# Designing an antibody against a Tudor domain-containing protein

How can an antibody grip a surface where charged lysines and arginines lie among oily leucines and stretches of loop backbone? Covering a nonpolar group is usually favorable, but a polar group stripped of water needs a new partner. This site on a Tudor domain-containing protein from Plakobranchus ocellatus presents both kinds.

Target sequence: MDSLHSLKLSEKAPELGDLQPGQMLAVACEDAWYPALVETPSAGGQNVTVSFAQLGKGLGAFRWPDGKDVHPVSRRSILDADLEIEPRAGGRLWVVKNAKNIQEKFKNM

Starting antibody Fv: VH: QVQLQESGPGLVKPSETLSVTCTVSGGFDSSDDSAWGWIRQPPGKGLEWIGSIYYGGRTDYNPSLKSRVTISVDTSKNQFSLKLSSVTAADTAVYYCARGPVIYDEYDEENLTVGFDHWGQGTLVTVSS VL: DIQMTQSPSTLSASVGDSVTITCRASQSISSYLAWYQQKPGKAPKLLIYKASTLQSGVPSRFSGSGSGTEFTLTISSLQPDDFATYYCQQDRGNLYTFGQGTKLEIK

This is the structural model for those sequences.
């Protein structure tokens, strides 16, 4: 439980600008990167409050947990701030369309 | 061709942590989705799935073992590992690592593992004083 | 949890016979079932996946059928190499459950 959100940090924060509720991010953790939804507006602070997705099978597959998994994350952990996602199974499963590109960024951190 | 090789301690004392490592020939390829699983077989008994780790970091564990199991990956060594804590004699088994492809099923709109098509040769771990 | 029950537990047969092994799931698994062959001292070998699809390199005398809760593995014209233990495994969802195995012995 506690290690689920051990963030992985880049040396410099990316220049992402303001982040708005409903934006989909890719957040780097020590074990993997996770899709996450911005929960509250963020105007250039060091942290962003997000709700984490749960990973599906297959790269870029994900689903939302029954209860929200809300945490602050460092902007230094954001690999991408505008994920392209596609619903599957009537919205019970989702796929990140650019997952391979994000995986390459993650591996290079 | 994917080849898998287990390496384990042979003997573990009760209450300690059992640790087995699987080396994957050719490493982990980001273009091929796979489940990387651990399965065990007590001598003379059937097969028991322990858990799997997926490309991308997801883990799934057998609920009967979940409180004691951790599966992890070391991509720099082309390895994935099983740790099983607080072992007893009931954990004596041959431990296999295995690989199964993940496919997208159009009918159920779900990603599925379709069986373990590559296996290591197995390594016996005995839990004894 | 989905439970898998194989029958019979032990099956005796002669070279040339045809045999059928049955696997029953406690709830529907659609067609997400695999069959494995295991010989003593060796790792299991995948024979069939998705209930009826033959794995590459497996002889055509092996066939699988079924969907939902009841599945069969049929081996026609048994060869000496076919005497082994056979396991079914459901692979729907996040959990994997093996049947308890069927030992196919020479009569």

All structures and effects on binding described here are computed, not measured. Numbering is sequential along each chain and follows no antibody scheme. Antibody residues are marked VH or VL, and all others belong to the target. Each variant is made from the baseline, the best design so far, and compared with it.

## The VH loops CDR-H3 and CDR-H2

Problem: Good or bad for binding: VH N111Y?

Solution: Good, by prediction, and this variant becomes the baseline. The CDR-H3 asparagine only grazes target K57, A61 and L93, whereas tyrosine rests against G58, A61 and L93. Its broad ring probably covers nonpolar surface that a small amide leaves open.

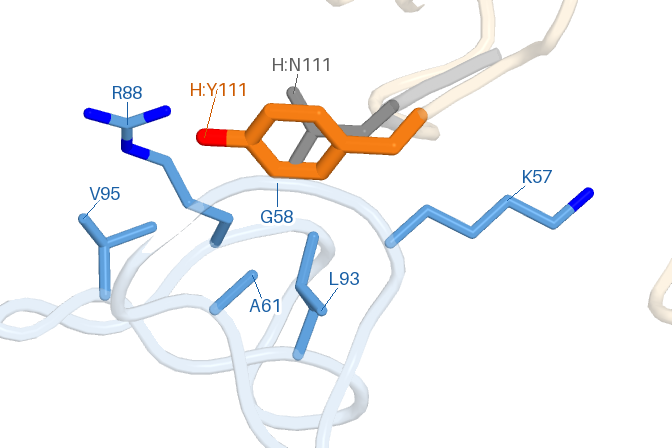
VH N111Y, with the old side chain in gray, the new one in orange, and target K57, G58, A61, R88, L93 and V95 in blue. Only one of the repeated predictions is pictured each time, with dashes for its possible hydrogen bonds; some don't hold up in repeat predictions, and the text doesn't count them.

Problem: What happens to binding if we go with VH G57E?

Solution: Predicted binding gets much weaker. This CDR-H2 glycine lightly touches target D31, A32 and L55, and with glutamate the antibody cannot be placed reliably. Crowding or repulsion from D31 is a plausible cause.

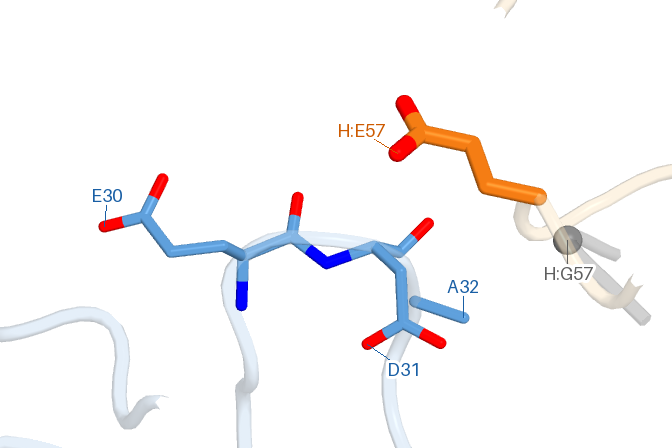
VH G57E laid onto the baseline pose, beside target E30, D31 and A32.

Problem: Does VH Y111V confer improved recognition of the target?

Solution: No, predicted recognition worsens. Valine gives up the tyrosine's contacts with G58, A61 and L93 and merely brushes K57, while VH Y104 moves from R88 to L93. Hydrophobicity without reach seems insufficient here.

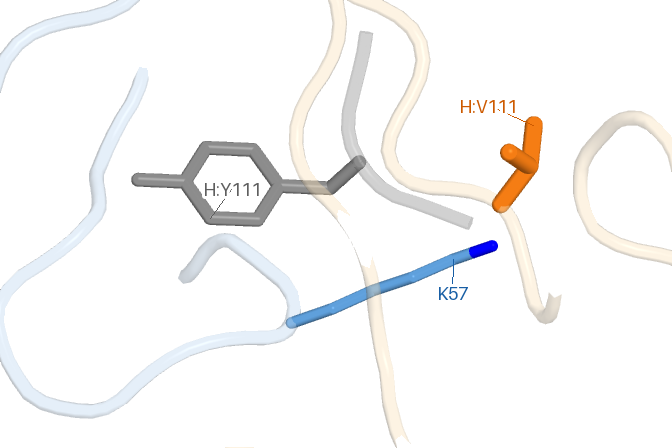
VH Y111V near target K57, with the old binder laid onto the new pose.

## The margins: CDR-L3 and CDR-H1

Problem: Is VL D91E good or bad for binding?

Solution: Neither, as modelled, so the baseline stays. The CDR-L3 aspartate scarcely reaches K57, and glutamate makes no lasting target contact. The substitution keeps the charge and apparently has little to lose.

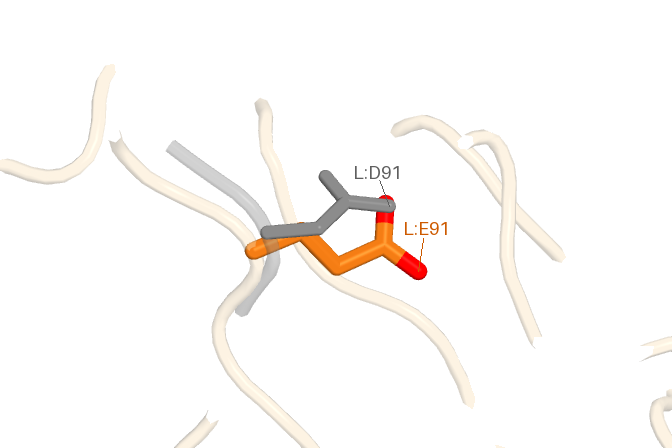
VL D91E, with no target residue close enough to draw.

Problem: What happens to binding with VH D29V?

Solution: It is predicted to weaken. Neither residue at this CDR-H1 position touches the target consistently, so the contacts do not explain the loss.

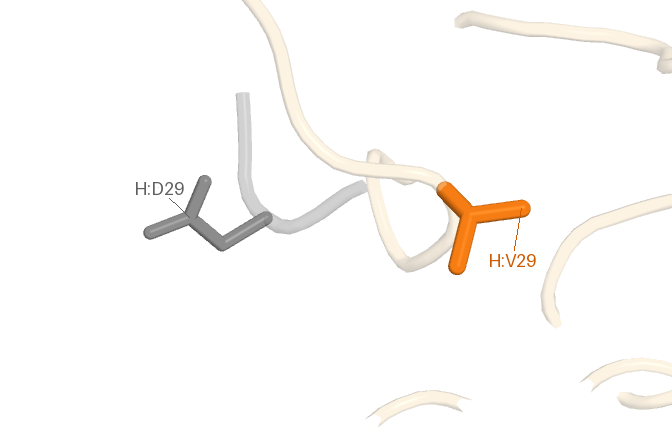
VH D29V, with the old binder laid onto the new pose and no target residue close enough to draw.

## Facing the target's loops

Problem: Does VH R58S improve recognition?

Solution: No, modelled recognition worsens sharply. The CDR-H2 arginine lies along target L55, G56 and K57 and hydrogen-bonds to the L55 backbone. Serine bonds to the G56 backbone instead but packs only against L55, and VH Y104 loses R88. Arginine's length probably provides coverage that one replacement bond cannot match.

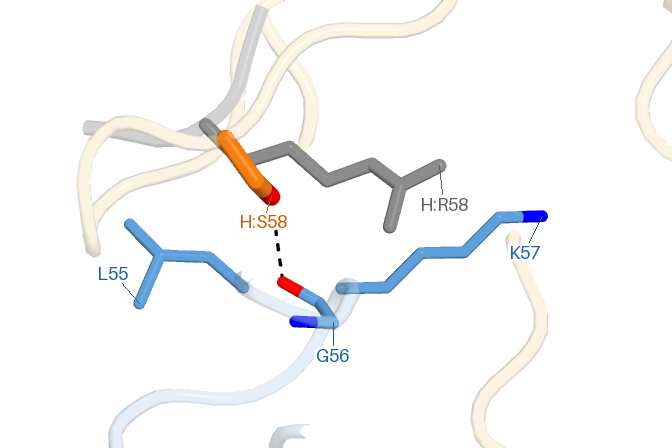
VH R58S beside target L55, G56 and K57.

Problem: Good or bad for binding: VH E109S?

Solution: Bad, according to the prediction. Both residues sit against target A89 from CDR-H3, so the contacts offer no clear reason. Losing a negative charge near R88 and R92 may matter.

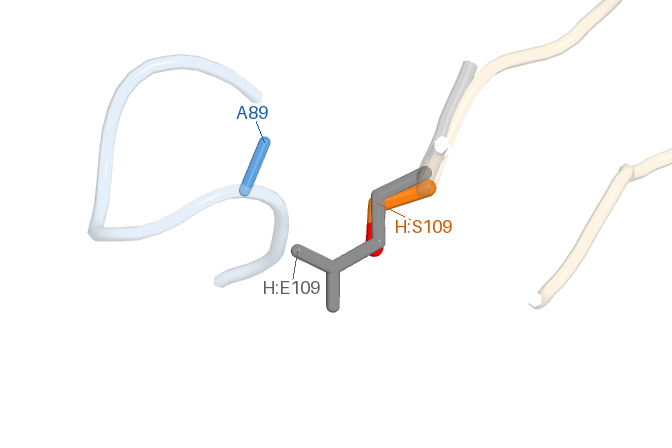
VH E109S beside target A89.

Problem: What happens to binding if we choose VH P101Y?

Solution: Computed binding falls steeply. The proline has no regular target contact, yet the tyrosine variant yields no trustworthy binding arrangement. Proline restricts backbone motion and may hold CDR-H3 in shape, or the larger ring may simply not fit.

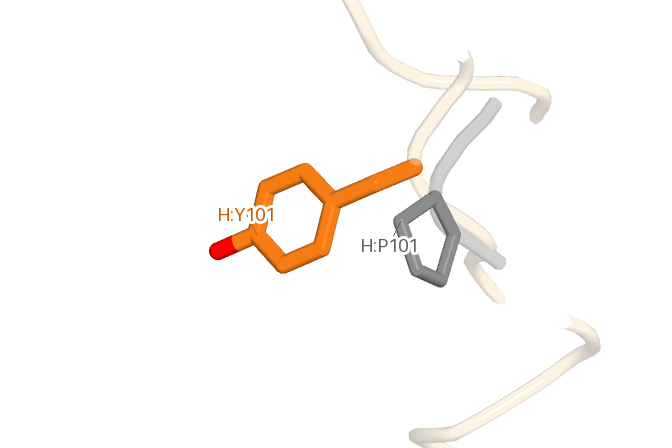
VH P101Y, with no target residue near enough to show.

Problem: Does VH G56I confer better recognition?

Solution: No, predicted recognition is far worse. The CDR-H2 glycine skims A32, L55 and L59. Isoleucine presses against K57, G58 and L59, but VH Y104 loses its contact with R88. The added bulk may disturb the wider fit even as it adds local packing.

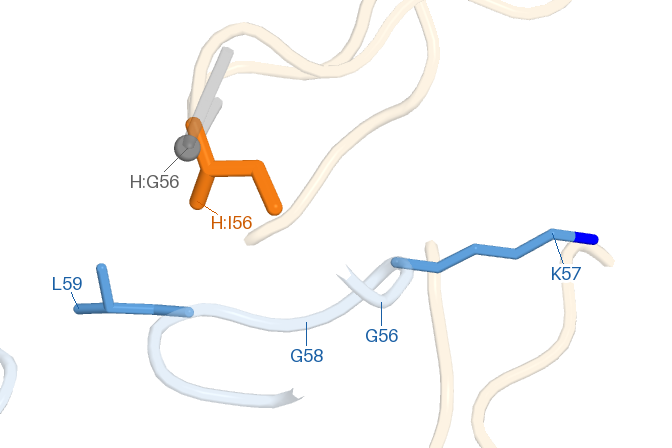
VH G56I beside target G56, K57, G58 and L59.

## The target's helix and strands

Problem: Is VH Y55D good or bad for binding?

Solution: Good, with a large predicted gain, and this variant becomes the baseline. The CDR-H2 tyrosine leans on L59 and the helix residue Q103 and hydrogen-bonds to K107. Aspartate instead bonds to Q103 through its own backbone.

Elsewhere, VH D33 now packs against L59, the VH E109 backbone hydrogen-bonds to R92, and VH Y111 hydrogen-bonds to R88. A smaller, negative residue may suit this lysine-bearing region and let the other loops settle closer, though size and charge are not tested separately.

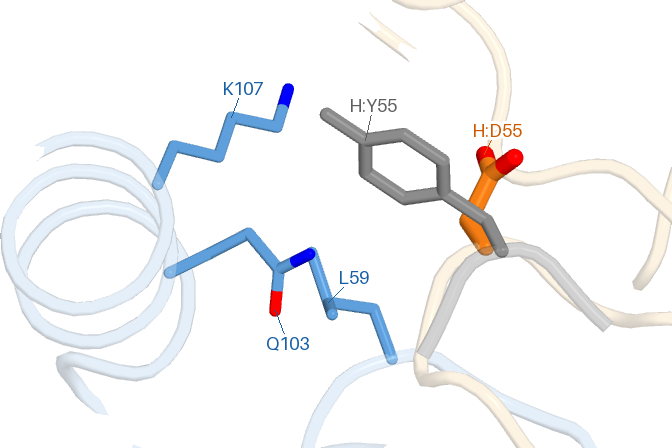
VH Y55D beside target L59, Q103 and K107.

Problem: What happens to binding if we go with VH Y111S?

Solution: It is expected to get much weaker. The baseline tyrosine covers G58, A61, L93 and V95 and bonds to R88. Serine engages only K57, through packing and a hydrogen bond from its own backbone.

The antibody shifts: VH Y104 trades R88 for L93, and VH R58 approaches the similarly charged R63. VH E109 gains a salt bridge with R92 but loses its backbone bond there and its contact with A89. Together with the asparagine and valine results, this suggests that the large ring anchors the pose.

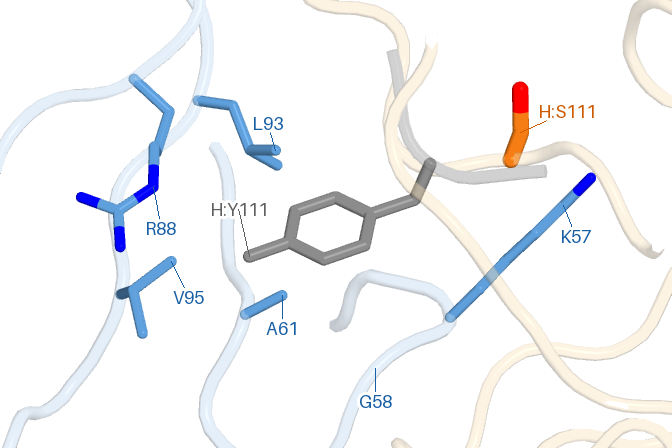
VH Y111S among target K57, G58, A61, R88, L93 and V95.

## Around target K57

Problem: Does VL N94D improve recognition of the target?

Solution: No; predicted recognition is essentially unaffected, and the baseline keeps asparagine. Both CDR-L3 residues only graze K57, probably too loosely for the new charge to help.

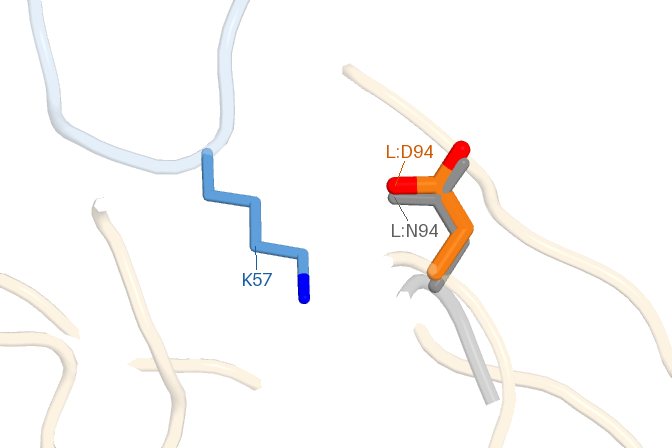
VL N94D near target K57.

Problem: Good or bad for binding: VH V102L?

Solution: Bad, by a wide predicted margin. Both residues pack against K57, but with leucine the rest of CDR-H3 suffers. The VH E109 backbone bond and VH E110 salt bridge to R92 disappear, as does the VH Y111 bond to R88. Compact, beta-branched valine may position the loop in a way that leucine cannot.

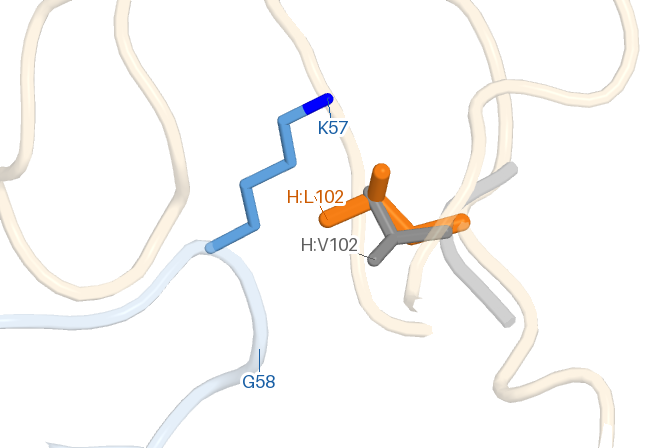
VH V102L beside target K57 and G58.

Problem: What happens to binding with VL D91E on the present baseline?

Solution: Nothing really; predicted binding is roughly unchanged, and the substitution is not kept. Either acid makes only glancing contact with K57. VH Y111 gains contact with K57 and loses V95, apparently an even exchange.

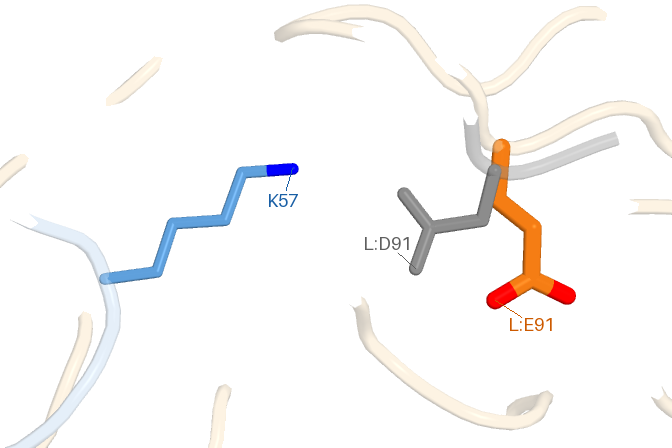
VL D91E near target K57.

## The whole interface

The best design carries VH N111Y and VH Y55D. It is predicted to bind far better than the starting antibody, with a confidently modelled interface.

Final design: VH: QVQLQESGPGLVKPSETLSVTCTVSGGFDSSDDSAWGWIRQPPGKGLEWIGSIYDGGRTDYNPSLKSRVTISVDTSKNQFSLKLSSVTAADTAVYYCARGPVIYDEYDEEYLTVGFDHWGQGTLVTVSS VL: DIQMTQSPSTLSASVGDSVTITCRASQSISSYLAWYQQKPGKAPKLLIYKASTLQSGVPSRFSGSGSGTEFTLTISSLQPDDFATYYCQQDRGNLYTFGQGTKLEIK

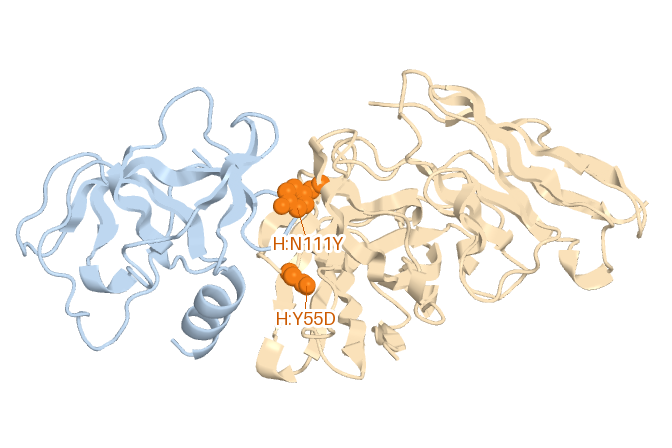
The final complex, with the target in pale blue, the binder in pale orange, and the side chains that differ from the start as orange spheres.

What does this target want? The predictions favor a large aromatic side chain at VH 111, where tyrosine spans G58, A61, L93 and V95 and bonds to R88, and a small acidic one at VH 55, beside Q103. Along the target's L55 to L59 stretch, they favor a long arginine at VH 58 and a compact valine at VH 102. VH D33, VH Y54 and VL G93 also hold this stretch, although their roles are untested.

Near R88 and R92, the predictions favor keeping glutamate at VH 109, alongside the modelled contacts of VH Y104 and VH E110. They argue against bulky replacements for VH G56, VH G57 or VH P101, against shortening VH R58 or VH Y111, and against leucine at VH 102 or valine at VH 29. The acidic substitutions tried in CDR-L3 bring no clear predicted benefit.